# Changing a nanobody against the ribonuclease P protein

The target is the protein component of ribonuclease P from Gammaproteobacteria.

Target sequence: MTGKRYPRSLRLLTPADFKRVMDGAVFKASQGSFLLLARPSESGNSRIGFIIAKKKVRLAVDRNRIKRCVRDDFRLMNSELPAMDIVFLARQDLSVIDNMTLHDNCRDALRKLARKARQQPSQESPPQPS

Starting nanobody, numbered sequentially along the chain: QVQLQESGGGLVQAGGSLRLSCAASGRADILLLMGWFRQAPGKEREFVAAVWLDYDATYYADSVKGRFTISRDNAKNTVFLQMNSLKPEDTAVYYCAGVDDWPPRHTARSFNYWGKGTQVTVSS

Backbone model:
């Protein structure tokens, strides 16, 4: 397996990027302790960003470990994903989950997103406030 | 499992201000979004405002934009609704609401947890 870097073009870098996904997500994949929210990417490649609140995962080292695991899985699966902007959102304390389980759950969630995106051609009715 | 308790309602004259608070207790850490709905007599419960707890984004009904501000205290599982420039048509029971998942719409059906409500009455 190639150890490719996580390039900046694959990251959600701005608050506007996060807002677009959080307001306009079309696909959701849930794994109990986290969820992935996604919408079609206008940049032509998939990007991923993270919302891991300190209240959910207290220690910075654990938050960084979780990000690293998820980024690795996303990078390795990137060519299999339709072009999507993705937000990883922690729902509970993920620090109690070992790396093997986190990887398994993350890969499963990414496969679910890929399946949903392939089944639905260009859906444009995302949930919106009011 | 999650309990929501509103406070701060009351009687106020048109043009006045009022601040509502909602404290979440129990398993409040599971909440992703909290907000406010209101219900006037004989009307359906309508969305007023909401805020993400783990991400800084807020949403407002068109009827309250520019007059109401929703905010949160990250440490206390508490959200606030600052209501300025109040009008008689703002008279309603105001309900705190919460959800532990991503809500597809800001409708009453999308929220899982509800407070008992607090009365706001705006007189002319």
């Amino acid at each position: 397996m190639t150890g490719k870097r996580y390039p900046r073009s694959l990251r959600l870098l701005t608050p506007a990027d996060f807002k677009r996904v959080m307001d306009g997500a079309v696909f959701k994949a849930s794994q109990g302790s986290f969820l992935l929210l996604a919408r079609p990417s206008e940049s032509g490649n998939s990007r991923i960003g993270f919302i891991i609140a300190k209240k959910k995962v207290r220690l910075a080292v654990d938050r960084n470990r979780i990000k690293r695991c998820v980024r690795d899985d996303f990078r390795l699966m990137n060519s299999e994903l339709p072009a999507m902007d993705i937000v990883f959102l922690a729902r509970q304390d993920l620090s109690v989950i070992d790396n093997m389980t986190l990887h398994d759950n993350c890969r499963d969630a990414l496969r679910k997103l890929a399946r949903k995106a392939r089944q639905q051609p260009s859906q444009e009715s995302p949930p919106q406030p009011s | 499992q999650v309990q929501l308790q509103e406070s701060g309602g009351g009687l106020v004259q048109a043009g006045g201000s009022l601040r509502l608070s909602c404290a979440a207790s129990g398993r409040a850490d599971i909440l992703l979004l909290m907000g406010w709905f209101r219900q006037a007599p004989g009307k359906e419960r309508e969305f007023v405002a909401a805020v993400w707890l783990d991400y800084d984004a807020t949403y407002y009904a068109d009827s309250v934009k520019g007059r109401f501000t929703i905010s949160r205290d990250n440490a206390k599982n508490t959200v606030f609704l600052q209501m300025n420039s109040l009008k008689p048509e703002d008279t309603a029971v105001y309900y705190c609401a919460g959800v532990d998942d991503w809500p597809p719409r800001h409708t009453a059906r999308s929220f899982n947890y509800w407070g008992k409500g607090t009365q706001v009455t705006v007189s002319s």

Every structure and binding effect described here is computed, not measured.

## 1. Asp101 to Glu

Is predicted binding preserved when Asp101 of the starting design, the first template, becomes Glu?

No, it is reduced. In CDR3, Asp101 forms a salt bridge with the target's Lys28. Glu keeps the charge but finds no stable partner, perhaps because it is too long. The binder also loses Asp29's backbone hydrogen bond to target Lys56 and Leu32's contact with target Leu89.

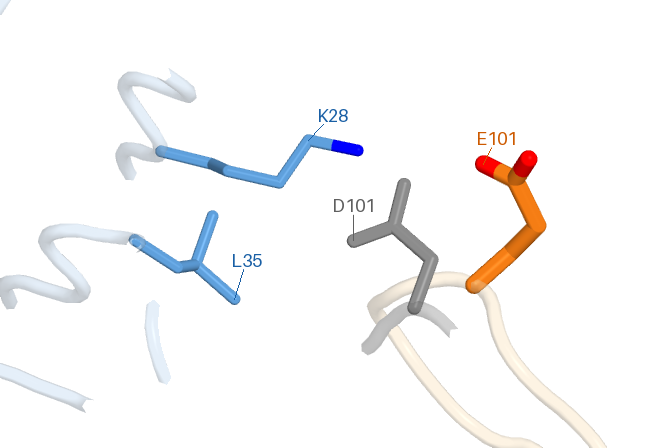
Asp101 to Glu near target Lys28 and Leu35, with the old side chain gray, the new one orange and target residues blue. Here and below, any dashes link polar atoms that lie close in one sampled model; the text counts only contacts that most of the models share.

## 2. Tyr59 to Trp

With Tyr59 to Trp, is modelled binding tightened or loosened?

Greatly loosened, by the look of it. Tyr59 in CDR2 lies against the target's Asp23 and hydrogen-bonds to it. The mutant has no reliable placement, but Trp's larger ring and missing hydroxyl plausibly spoil that pairing.

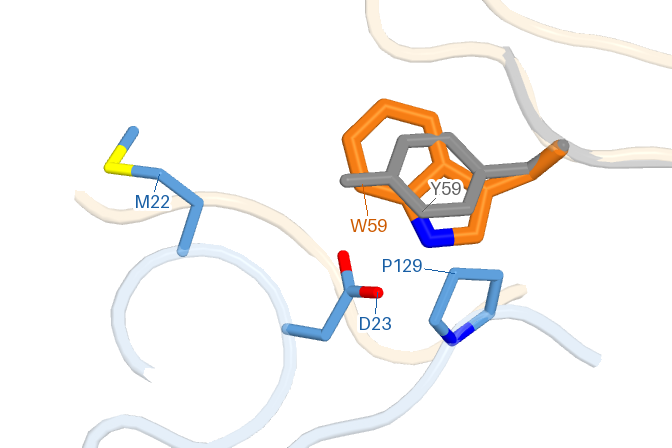
Tyr59 to Trp, overlaid on the template's pose, near target Met22, Asp23 and Pro129.

## 3. Val99 to Ala and His106 to Phe

Could you say whether Val99 to Ala with His106 to Phe favours binding?

No, the pair is predicted to be very unfavourable. Both sit in CDR3, where His106 rests against the target's Pro129 and Val99 makes no lasting target contact. The mutant cannot be placed with confidence, and this result cannot assign blame to either change.

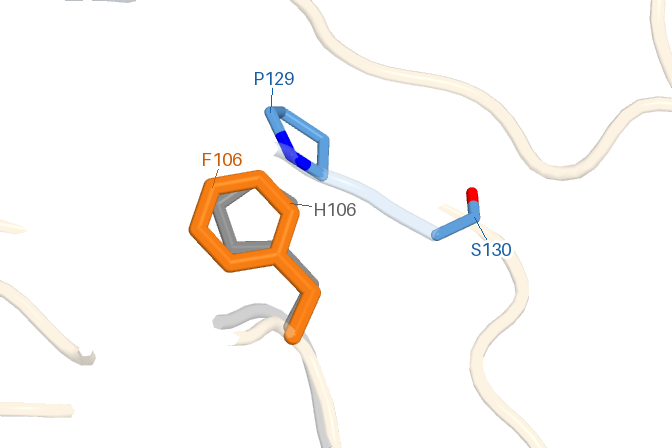
His106 to Phe, overlaid on the template's pose, near target Pro129 and Ser130.

## 4. Leu32 to Pro

Would Leu32 to Pro make the binder better?

Probably not; it looks far worse in the prediction. Leu32 in CDR1 makes a hydrophobic contact with Leu89 on a target strand, whereas the mutant finds no dependable binding position. Proline restricts the backbone and removes its amide hydrogen, which may distort the loop.

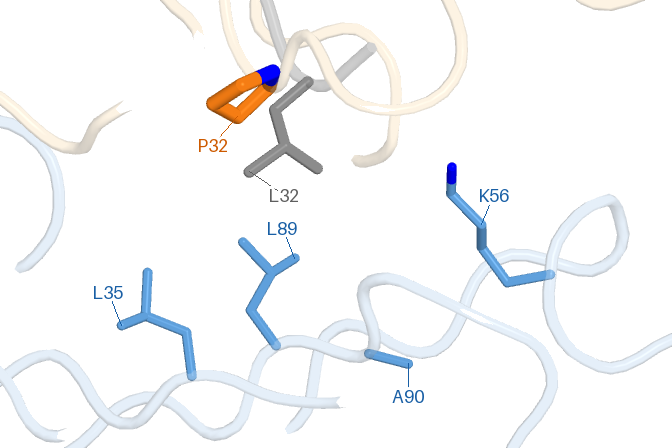
Leu32 to Pro near target Leu35, Lys56, Leu89 and Ala90.

## 5. Leu32 to Pro and Asp54 to Glu

Is predicted binding preserved with Leu32 to Pro plus Asp54 to Glu?

No, it is sharply reduced, and the binding position is again uncertain. In the template, CDR2's Asp54 touches target Ala53 and forms a salt bridge with target Lys56. Pro32 alone already causes a large drop, so little can be learned about Glu54.

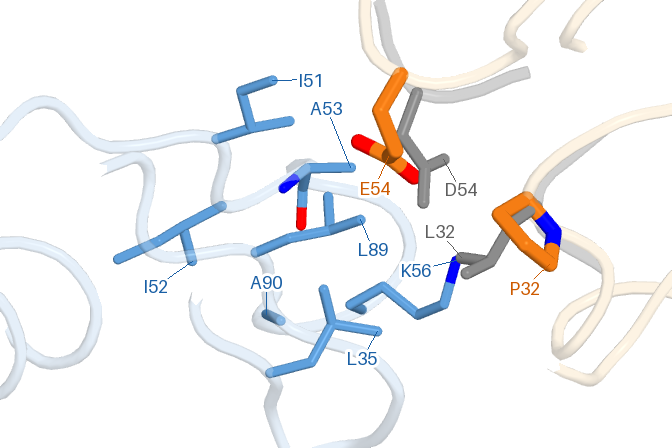
Asp54 to Glu and Leu32 to Pro, overlaid on the template's pose, near target Ala53, Lys56 and Leu89.

## 6. Asp54 to Tyr and Pro104 to Met

With Asp54 to Tyr and Pro104 to Met, is modelled binding tightened or loosened?

Seemingly neither, so the template stays. Tyr54 gives up the salt bridge but lies along the target's Ala53, Lys55 and Lys56. In CDR3, Pro104 only grazes target Pro127 and Gln128, while Met104 reaches target Val26. The binder's Trp102 trades contact with target Lys28 for Met22. The new packing may offset the lost charge pair.

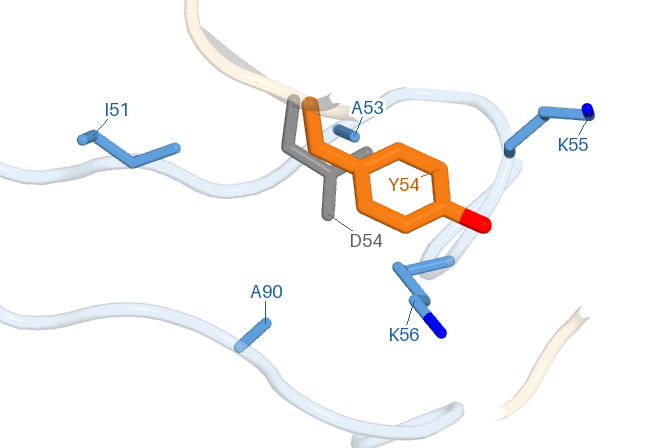
Asp54 to Tyr near target Ala53, Lys55 and Lys56.

## 7. His106 to Asn

Is His106 to Asn a favourable change?

No, it is predicted to be unfavourable. Asn does not keep histidine's contact with the target's Pro129, suggesting that a ring suits this spot better than a small amide. The binder also shifts, and its Asp29 loses the backbone hydrogen bond to target Lys56.

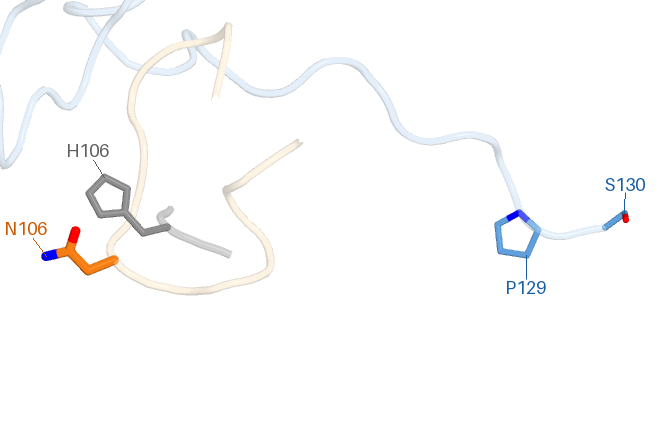
His106 to Asn near target Pro129 and Ser130.

## 8. Leu32 to Gln and Tyr55 to Pro

Would Leu32 to Gln with Tyr55 to Pro improve the binder?

Probably not; it is computed to be far worse, with no trustworthy placement. Tyr55 in CDR2 nestles against the target's Phe18, Met22 and Ile51 and hydrogen-bonds to the backbone of target Lys19. Pro has neither the aromatic ring nor the hydroxyl, and Gln32 makes a hydrophobic position polar. Either change could be responsible.

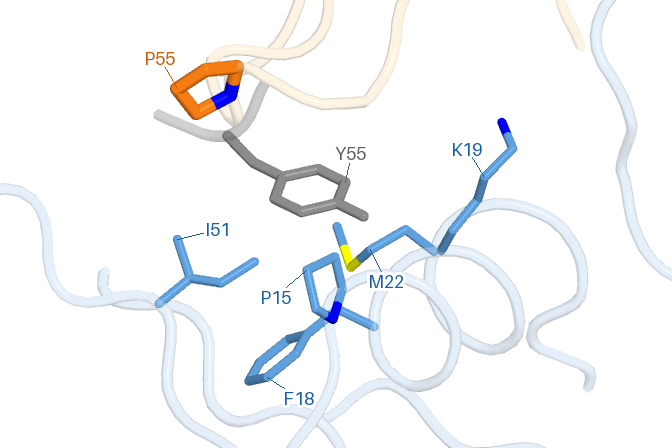
Tyr55 to Pro, overlaid on the template's pose, near target Phe18, Lys19, Met22 and Ile51.

## 9. Arg109 to Glu

Is predicted binding preserved in the Arg109 to Glu mutant?

Yes, essentially preserved, and the template stays. Neither side chain at this CDR3 position engages the target consistently, which may explain why reversing the charge matters little. The binder shifts and loses Asp29's bond to target Lys56 without evident cost, so that bond seems dispensable.

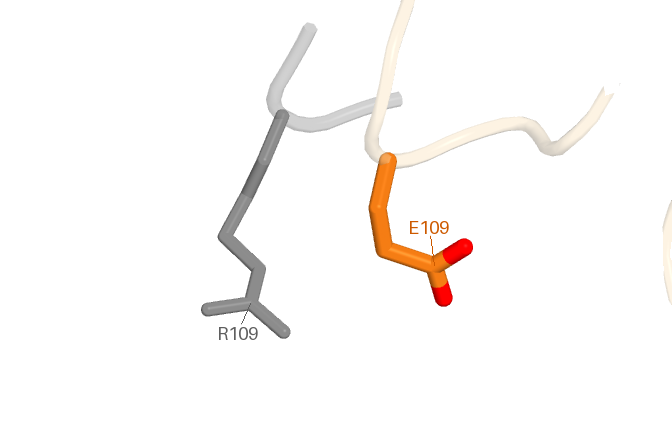
Arg109 to Glu, with no target residue close enough to draw.

## 10. Trp52 to Arg and Pro103 to Val

With Trp52 to Arg and Pro103 to Val, is modelled binding tightened or loosened?

Tightened, by the look of it, and this mutant becomes the template. Trp52 in CDR2 touches the target's Met22 and Leu89, while Arg keeps only Met22. In CDR3, Pro103 brushes target Pro127, and Val has no consistent partner. Also lost are the binder's Leu32 contact with Leu89, its Tyr55 hydrogen bond to Lys19 and its Trp102 contact with Lys28. The contacts do not explain the gain, and neither change can be credited alone.

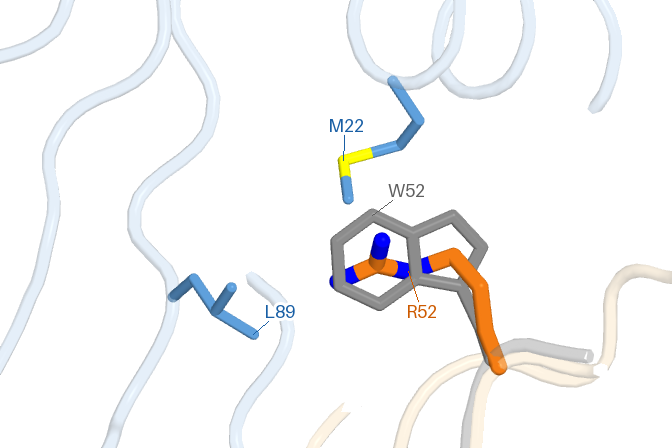
Trp52 to Arg near target Met22 and Leu89.

## 11. Asp100 to Trp

Does Asp100 to Trp favour binding?

No, it is predicted to be highly unfavourable. Asp100 in CDR3 hydrogen-bonds through its backbone to the target's Arg91. The mutant has no convincing bound position. Trp could in principle make the same backbone bond, so its bulk is the likelier problem.

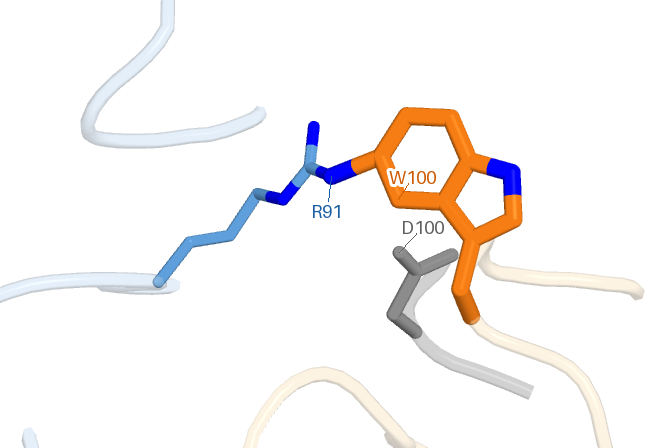
Asp100 to Trp near target Arg91.

## 12. Asp54 to Gln and Tyr59 to Asn

Would Asp54 to Gln with Tyr59 to Asn make a better binder?

Probably not; the prediction is far worse. Gln54 leaves the target's Ala53 and the Lys56 salt bridge, instead touching target Leu89 and hydrogen-bonding to the backbone of target Ala90. Asn59 keeps the hydrogen bond to target Asp23. The lost charge pair or the lost tyrosine ring could be responsible.

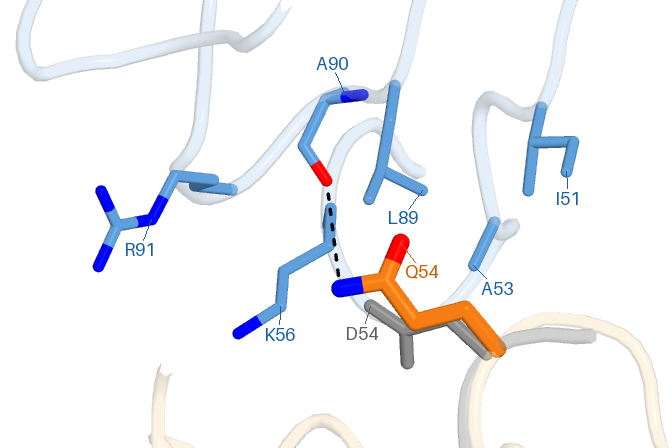
Asp54 to Gln near target Ala53, Lys56, Leu89 and Ala90.

## 13. His106 to Phe

Is predicted binding preserved with His106 to Phe alone?

Preserved and improved, making this the new template. His106 now only skims the target's Gln128, whereas Phe lies against both Gln128 and Pro129, as suits a nonpolar ring beside a proline. The binder's Tyr55 also regains its hydrogen bond to target Lys19. The large drop in mutant 3 may therefore reflect Ala99 or the earlier template.

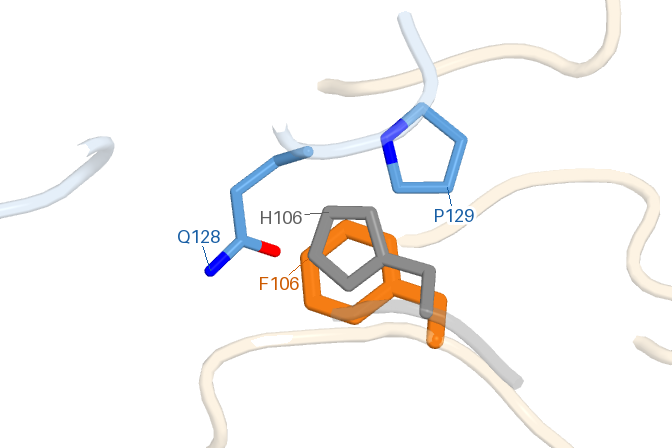
His106 to Phe near target Gln128 and Pro129.

## 14. Leu31 to Tyr and Asp54 to Glu

With Leu31 to Tyr and Asp54 to Glu, is modelled binding tightened or loosened?

Much loosened, it appears. At position 31 in CDR1, both side chains only graze the target's Lys56. Glu54 keeps the Lys56 salt bridge but moves from target Ala53 to Ile51 and Leu89. The binder's Phe47 gains contact with target Ser130, but its Arg52 loses a hydrogen bond to target Met22, and its Trp102 leaves that residue too. The longer acid may displace CDR2, though Tyr31 cannot be ruled out.

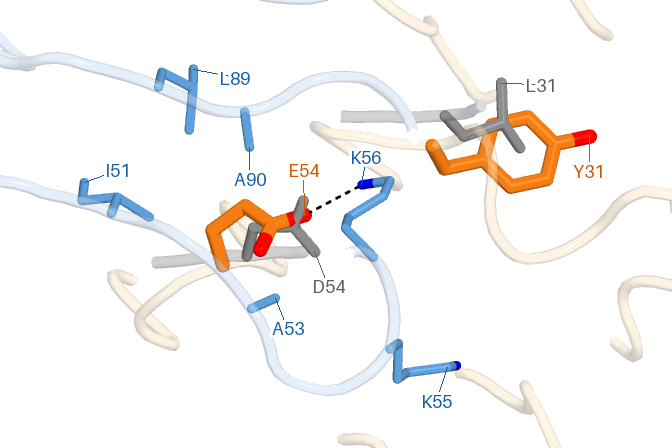
Asp54 to Glu and Leu31 to Tyr near target Ile51, Ala53, Lys56 and Leu89.

## 15. Asp100 to Asn and Arg105 to Ile

Is Asp100 to Asn with Arg105 to Ile favourable for binding?

It is predicted to be neutral, so the template stays. Asn100 keeps the backbone bond to the target's Arg91 and adds a side-chain hydrogen bond, suggesting that size matters more than charge here. In CDR3, Ile105 drops Arg105's faint contacts with target Pro126 and Gln128. The binder's Leu31 gains a backbone bond to target Lys56 and its Leu32 regains target Leu89, with no net benefit.

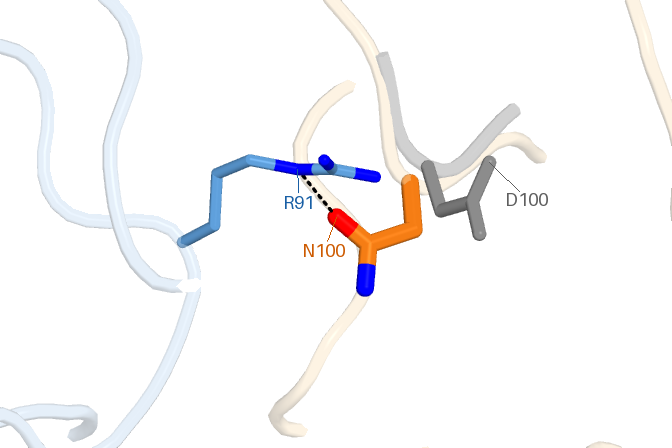
Asp100 to Asn near target Arg91.

## What the predictions favour

The best design is mutant 13, carrying Trp52 to Arg, Pro103 to Val and His106 to Phe. It is predicted to bind far better than the starting design, with moderate confidence in its interface.

Final sequence: QVQLQESGGGLVQAGGSLRLSCAASGRADILLLMGWFRQAPGKEREFVAAVRLDYDATYYADSVKGRFTISRDNAKNTVFLQMNSLKPEDTAVYYCAGVDDWVPRFTARSFNYWGKGTQVTVSS

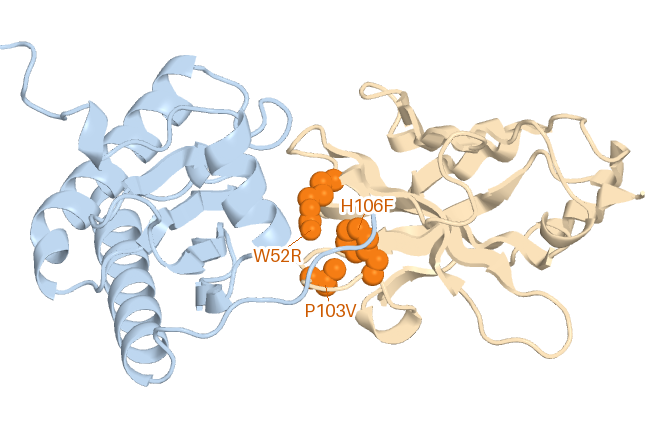
The final complex, with the target pale blue, the binder pale orange and the changed side chains as orange spheres.

The predictions favour covering the target's helical patch at Phe18, Lys19, Met22 and Asp23 with the binder's Tyr55, Tyr59 and Trp102, while Arg52 hydrogen-bonds to the Met22 backbone. Short acids at binder positions 54 and 101 pair with target Lys56 and Lys28, although Tyr54 is tolerated alongside Met104. Position 100 suits a compact Asp or Asn beside target Arg91, and position 106 suits a nonpolar ring against target Gln128 and Pro129.

As single changes, the predictions disfavour Pro32, Trp59, Trp100, Glu101 and Asn106. Glu or Gln at 54, Pro55 and Ala99 are suspect too, though they appear only alongside other changes.